Substitutions in a helical minibinder against UPF0201 protein CVV28_09545

The target is UPF0201 protein CVV28_09545 from Methanobacteriales, and the sequence used may be one domain of it.

Target sequence: MECLVEISSKINLTEDPEKVKKSIHNIFPKGNIQQDADKFFLKGNKDLLNNFKKTLEKREIIAVARLIMDNSLNDNTLTFYISKQTAFVNEINFSEGNSPLGDIQIKIDSSNLEEVLNWLAPIEEFDKF

Starting binder, 63 residues: MLTKKEREAIKKEIIKDMKEIKKKSNSKKVSKEMIQLLNEFFFFSNLDPEDQKEIKKEIEKLL

Modelled complex:
């Protein structure tokens, strides 16, 4: 399974950059956060998503996550958002990407997004129909 | 520790952003949403309580 993952968040003038980094690393602890202008970035493969996947399982929100991700597909790209504030306290709260302070954006590119989604947020057999 | 220039710049930006949000809304719910958003600005900032109190006073004039 091959995919390209980019995780990013805006750094507002009002924010402490270290708090923004903490929000990202709480949910996506692998990789080194890089900065370009007023944004932090993490780029990599599916290994960036391992803790995010475990968190979906621990919080029992896989079905909700799958629904949101299925509605966020565009060609070979999946884009969705989680709250920066709740990420700071190790919680996943999906958002619409329009928060005034900005959200954490997760962008996944793959030629087979269904395979990625089935791994990241699997559907139970009874839920398929 | 924030310098005086940094504190003033952050205050101006918060007040500017809150004014913009108020301007776009006609809803009674806007006051609750603005208070919640202000707390998020404070949480992610390094402003001390006195700076926060000053900004709250300015924002209350908008409500």
């Amino acid at each position: 399974m091959e995919c390209l993952v980019e995780i990013s968040s805006k750094i507002n003038l009002t924010e402490d950059p270290e708090k923004v980094k903490k929000s990202i690393h709480n949910i996506f602890p692998k990789g080194n956060i890089q900065q370009d202008a007023d944004k932090f970035f993490l780029k990599g493969n599916k290994d960036l998503l391992n803790n995010f996947k475990k968190t979906l399982e621990k919080r029992e929100i896989i079905a909700v996550a799958r629904l949101i991700m299925d509605n966020s597909l565009n060609d070979n790209t999946l884009t969705f958002y989680i709250s920066k504030q709740t990420a700071f306290v190790n919680e996943i709260n999906f958002s619409e990407g329009n928060s005034p302070l900005g959200d954490i954006q997760i962008k996944i590119d793959s030629s087979n997004l269904e395979e990625v989604l089935n791994w990241l947020a699997p559907i139970e057999e009874f839920d398929k129909f | 520790m924030l310098t005086k220039k940094e504190r003033e710049a952050i205050k101006k930006e918060i007040i500017k952003d809150m004014k913009e949000i108020k301007k776009k809304s006609n809803s009674k719910k806007v006051s609750k949403e603005m208070i919640q958003l202000l707390n998020e600005f404070f949480f992610f900032s390094n402003l001390d309580p006195e700076d926060q109190k000053e900004i709250k006073k300015e924002i209350e004039k908008l409500l």

The site on the target combines a loop running from N12 to D16, helical residues K19, V20, S23, K84, Q85, F88 and V89, and another loop bearing P100 and L101. The binder faces it with its first two helices and the loop after the second. All structures and binding effects here are computed, and none has been tested experimentally. Substitutions always refer to the binder, and each mutant is made from, and compared with, the best design so far.

F44M gives a better predicted binder. In the binder's second helix, F44 packs against target E15, K19, K84, Q85 and F88 and forms a backbone-to-backbone hydrogen bond with D16. Methionine keeps that bond and the contacts with E15, K19 and Q85, while trading K84 and F88 for V20. A flexible, nonpolar chain may settle toward V20 more easily than a rigid ring can. The gain comes even though binder I21 loses its contact with target P100 and binder N46 its hydrogen bond to D16. F44M is carried forward.

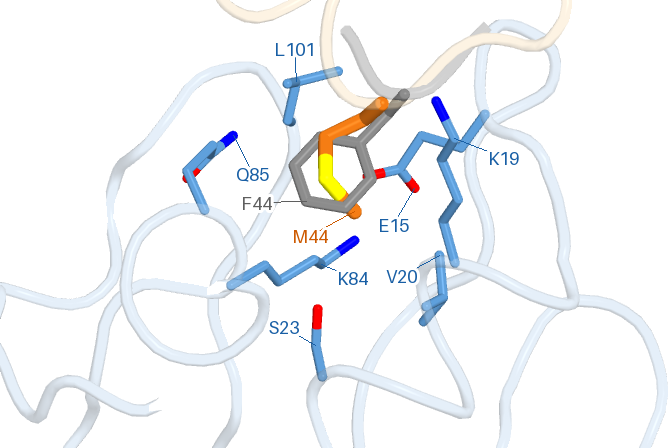
F44M among target residues including E15, K19, V20 and Q85, with the old side chain in gray, the new one in orange and the target's residues in blue. In every panel, a dashed line is a polar contact in that particular model; the discussion ignores those that don't recur across predictions.

Q36G is predicted to be neutral. This position in the second helix has no lasting contact with the target as either glutamine or glycine, so removing the side chain takes nothing obvious from the interface. Q36 stays.

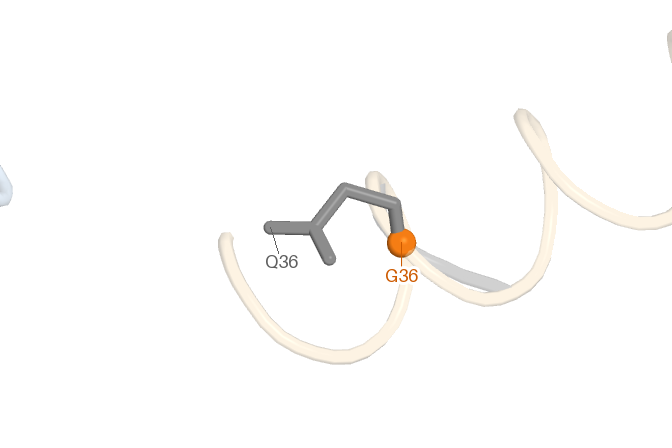
Q36G, with no target residue near enough to be drawn.

With I10L, predicted affinity decreases sharply. I10, in the binder's first helix, rests against target L13 and T14, whereas the mutant cannot be placed reliably on the target. Leucine has the same size as isoleucine but branches one carbon farther from the backbone, which suggests that shape matters here beyond simple hydrophobicity.

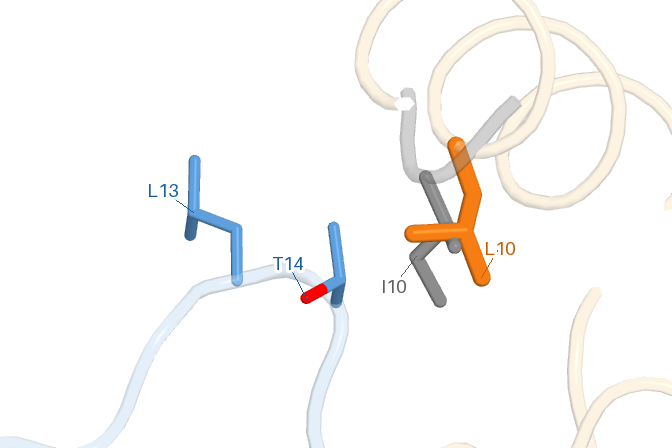
I10L beside target L13 and T14.

F41W is predicted to be strongly deleterious. From the second helix, F41 touches target T14 and L101, bridging the two loops of the site. With tryptophan, no dependable binding mode emerges. The larger double ring may not fit the space between those loops.

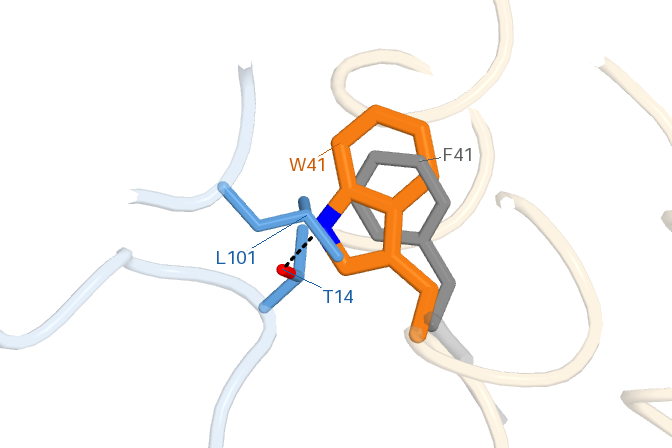
F41W with target T14 and L101.

I10K+F41Y+F43Y is a poorer predicted binder. K10 replaces the isoleucine's packing with hydrogen bonds to the backbone of target L13, T14 and E15. Y41 still touches T14 and L101. Y43, near the end of the second helix, keeps the phenylalanine's backbone hydrogen bond to target K19 and its packing on Q85 and F88, and also reaches V89. Added contacts thus bring no advantage, perhaps because polar groups are costly to remove from water, but the loss cannot be assigned to one substitution.

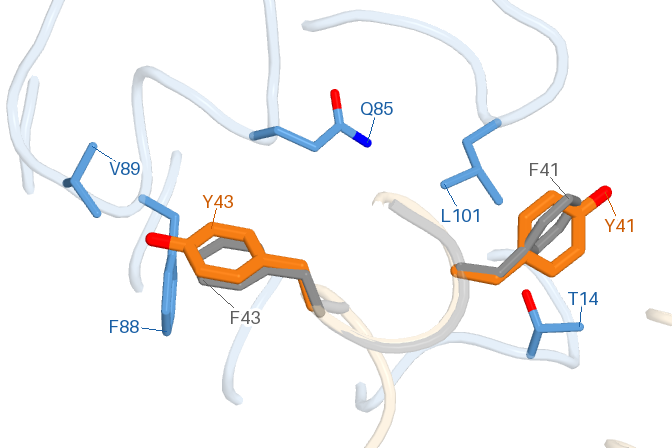
F43Y and F41Y with target T14, Q85, F88, V89 and L101.

Predicted affinity decreases steeply for I10T+E40Q+F41R. The original binder residues pack on target L13 and T14 (I10), Q85 (E40), and T14 and L101 (F41), and the mutant has no trustworthy placement to compare with them. Putting a charged arginine against L101 is a plausible cause, although position 10 also shrinks and position 40 loses its charge.

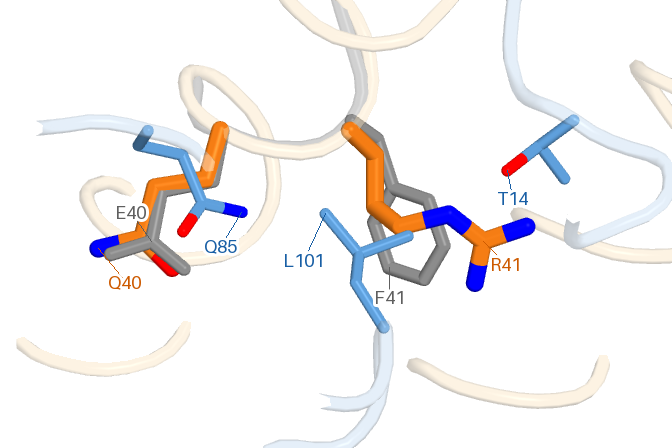
E40Q and F41R laid onto the earlier design's pose, near target T14, Q85 and L101.

I14S makes a much poorer predicted binder. The binder's I14, a turn along the first helix from I10, packs against the target's T14, and with serine the arrangement of the complex becomes uncertain. A small polar side chain probably leaves too little nonpolar surface to cover the threonine, and may also loosen the binder's own core.

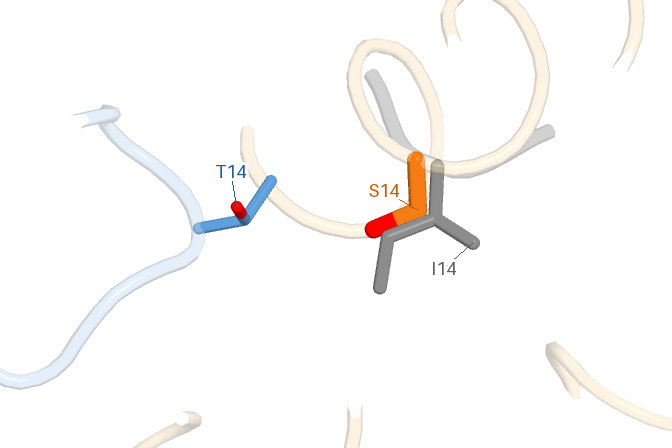
Binder substitution I14S next to target T14.

I10M+L37F+F41R is predicted to be highly deleterious. Besides altering the residues that face target L13, T14 and L101, it puts a bulkier ring in place of binder L37, which lies against target P100. No convincing complex is obtained. F41R is shared with the earlier I10T+E40Q+F41R, but either accompanying substitution could also be responsible.

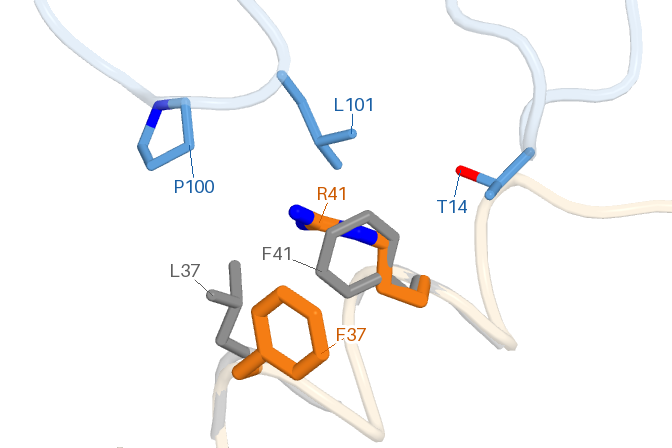
F41R and L37F near target T14, P100 and L101.

For L37A+F41R+N46Y, predicted affinity again decreases greatly. Alanine shortens the side chain facing target P100, tyrosine enlarges the binder loop residue that touches target D16, and the mutant's position on the target is unresolved. Each mutant containing F41R has now fared this way with different partners. That points toward a poor match between arginine and the nonpolar surface at L101, although F41R is never tested alone.

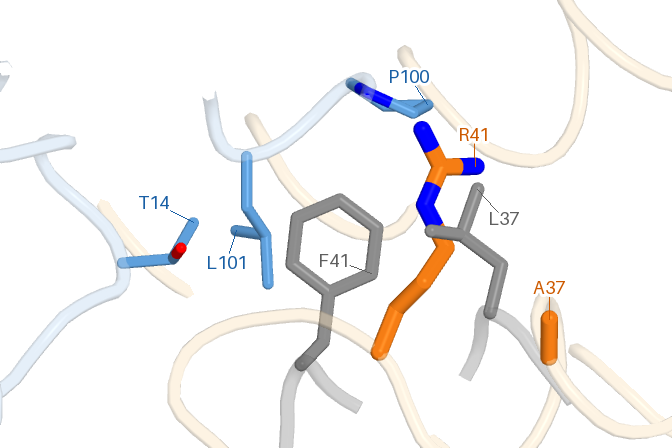
F41R and L37A superimposed on the earlier design's pose, with target T14, P100 and L101.

A9E leaves predicted affinity essentially unchanged. Both alanine and glutamate at this first-helix position only graze target L13, so the added charge can probably remain in water at the edge of the interface. A9 is retained.

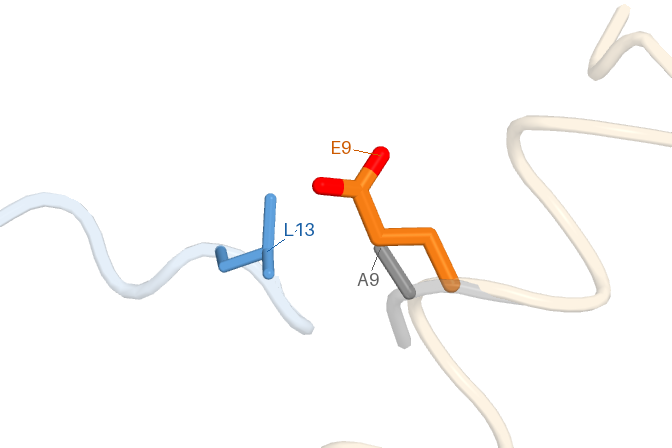
A9E beside target L13.

M44K is a far poorer predicted binder. M44 sits among target E15, K19, V20 and Q85, while the lysine mutant finds no well-defined pose. Lysine is similarly long and flexible, but it would bring a positive charge close to nonpolar V20 and to the target's own K19. The position appears to need an uncharged side chain, even with E15 nearby.

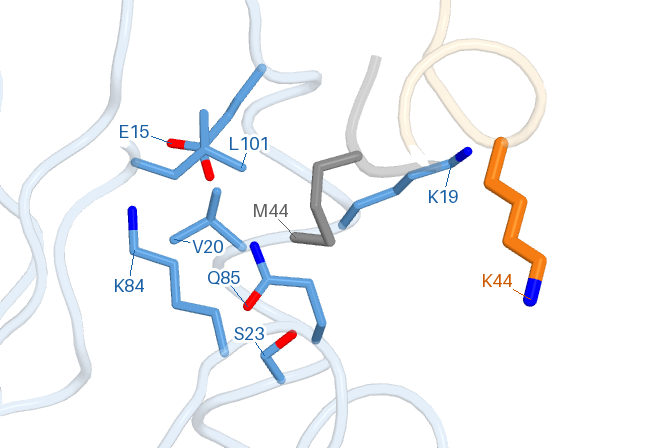
M44K placed on the earlier design's pose, among target residues including E15, K19, V20 and Q85.

With I55V, predicted affinity increases. Position 55 is in the binder's third helix and makes no persistent target contact before or after. Elsewhere, binder I21 regains target P100 and binder N46 regains its hydrogen bond to D16. Removing a methyl group may subtly adjust how the helices sit together, though this is an indirect explanation at best. I55V joins F44M in the best design so far.

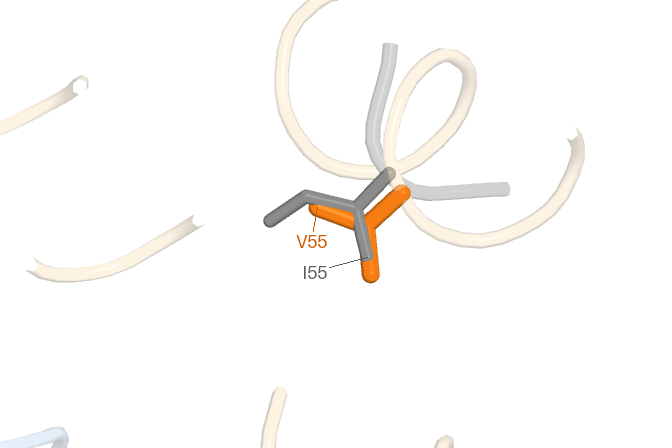
I55V, with no target residue close enough to be shown.

F43W is predicted to be deleterious. Tryptophan preserves the backbone hydrogen bond to target K19 and the packing on Q85 and F88, and it extends to V89. Since nothing is visibly lost, the contacts do not explain the result. The larger ring may simply sit less comfortably on this helical surface.

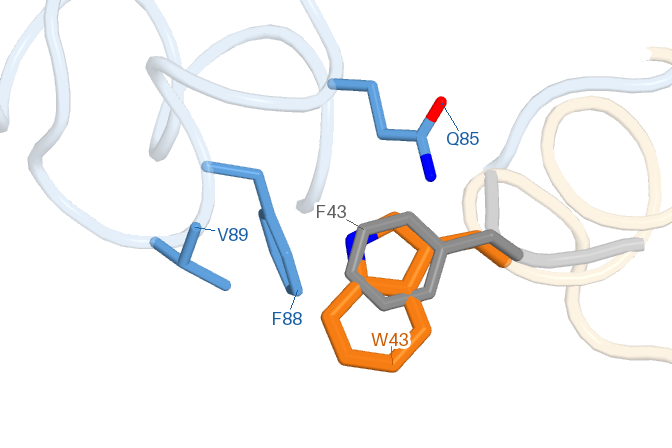
F43W against target Q85, F88 and V89.

F41A yields a poorer predicted binder. Alanine loses target T14 and only brushes L101, and binder L37 now reaches L101 as well. That new contact may partly fill the gap, but it apparently cannot replace a ring spanning both target loops. Taken with F41W, this suggests that position 41 has a narrow preferred size.

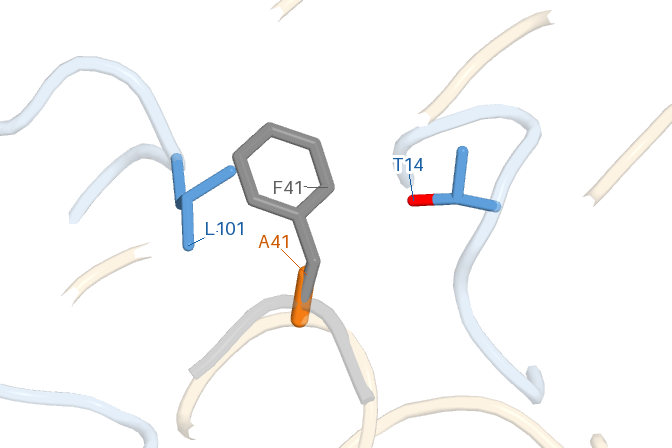
F41A with target T14 and L101.

Predicted affinity decreases with F43Y alone. The backbone hydrogen bond to target K19 and the packing on F88 remain, but the Q85 contact disappears. Tyrosine and tryptophan both add bulk and a polar group, so this patch seems to prefer a plain phenyl ring. F43Y may therefore account for some of the loss in I10K+F41Y+F43Y.

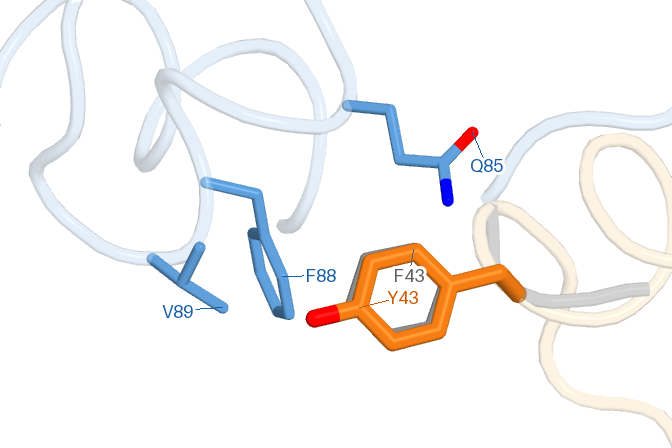
F43Y near target Q85, F88 and V89.

I10T+I14M+N46A is predicted to be beneficial. Binder T10 and M14 both pack on target T14, as the isoleucines did. A46 still touches target D16 without the asparagine's hydrogen bond, and binder M44 gains a contact with target L101. Threonine retains isoleucine's branching next to the backbone, and methionine, unlike serine, keeps position 14 large and nonpolar, which may be why they are accommodated. No substitution can be credited individually, but the result shows that neither the side-chain hydrogen bond at 46 nor isoleucine at 10 is indispensable in this setting. All three are carried forward.

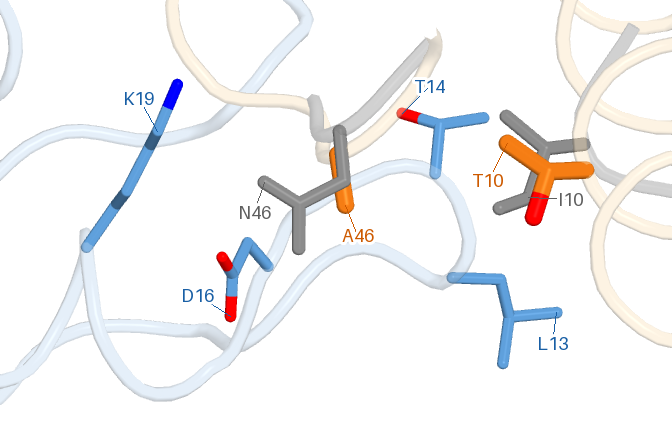
N46A and I10T with target L13, T14, D16 and K19.

I59V has a neutral predicted effect. Like I55V, it trims a third-helix residue that has no steady contact with the target, so such trimming is evidently not helpful everywhere. I59 is kept.

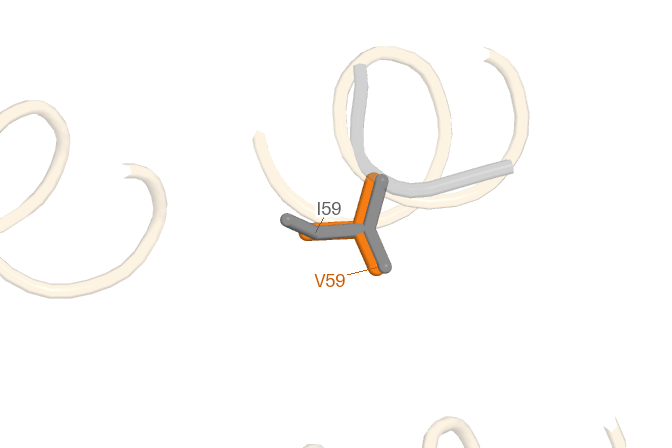
I59V, with no target residue within drawing range.

The reversion M44F produces a poorer predicted binder. Phenylalanine recovers target K84 and F88 and keeps L101, but gives up V20, and binder F41 loses its contact with target T14. Methionine is thus preferred in both backgrounds, consistent with its reach toward V20 being worth more than the ring's broader spread.

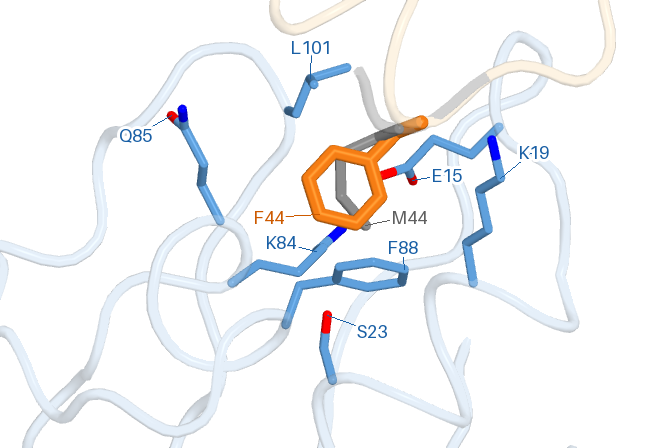
M44F among target residues including E15, K19, K84, Q85, F88 and L101.

E13Q+F41L+A46T is predicted to be severely deleterious. Binder Q13 keeps the glutamate's packing on target L13 and T14, and T46 still touches target D16. The clearest change is at 41, where phenylalanine contacts target T14, P100 and L101 but leucine retains only L101. Binder M44 also exchanges L101 for F88. Losing the bridge between the loops is a likely contributor, as with F41A, though the other substitutions may share responsibility.

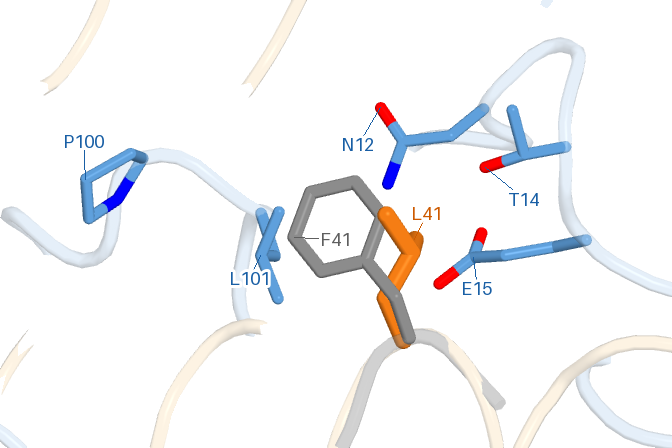
F41L with target N12, T14, E15, P100 and L101.

The best design overall is I10T+I14M+F44M+N46A+I55V, a far better predicted binder than the starting design, with a confidently modeled interface.

Final sequence: MLTKKEREATKKEMIKDMKEIKKKSNSKKVSKEMIQLLNEFFFMSALDPEDQKEVKKEIEKLL

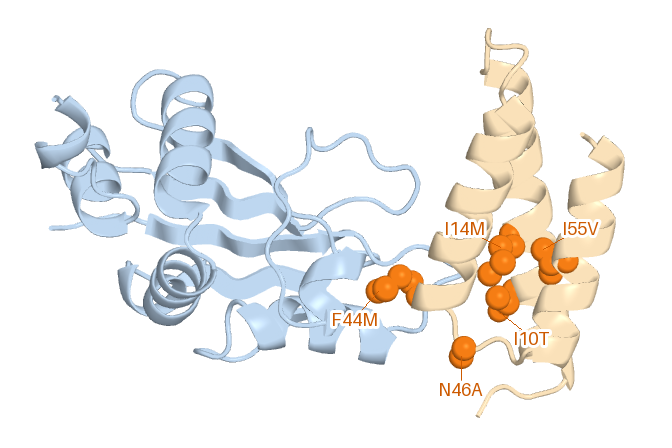
The whole final complex, with the target in pale blue, the binder in pale orange and the side chains that differ from the start as orange spheres.

For this target, the predictions favor a largely nonpolar binder face centered on positions 41, 43 and 44. Phenylalanine suits 41, where it links target T14 to P100 and L101, and 43, where it lies on Q85 and F88. Methionine suits 44, reaching V20 and L101. Backbone hydrogen bonds from binder 44 to target D16, and from binder 43 and 45 to target K19, accompany this packing. Around target T14, the favored arrangement has threonine or isoleucine at binder position 10 and a sizable nonpolar residue at 14, with E13 alongside. Binder I21 and L37 cover target P100, and alanine can suffice at 46.

The predictions disfavor larger or smaller side chains at 41, and probably arginine there, as well as tyrosine or tryptophan at 43, lysine or phenylalanine at 44, leucine at 10 and serine at 14. Positions 9, 36 and 59 tolerate the substitutions tried, while valine at 55 is favored despite lying away from the target.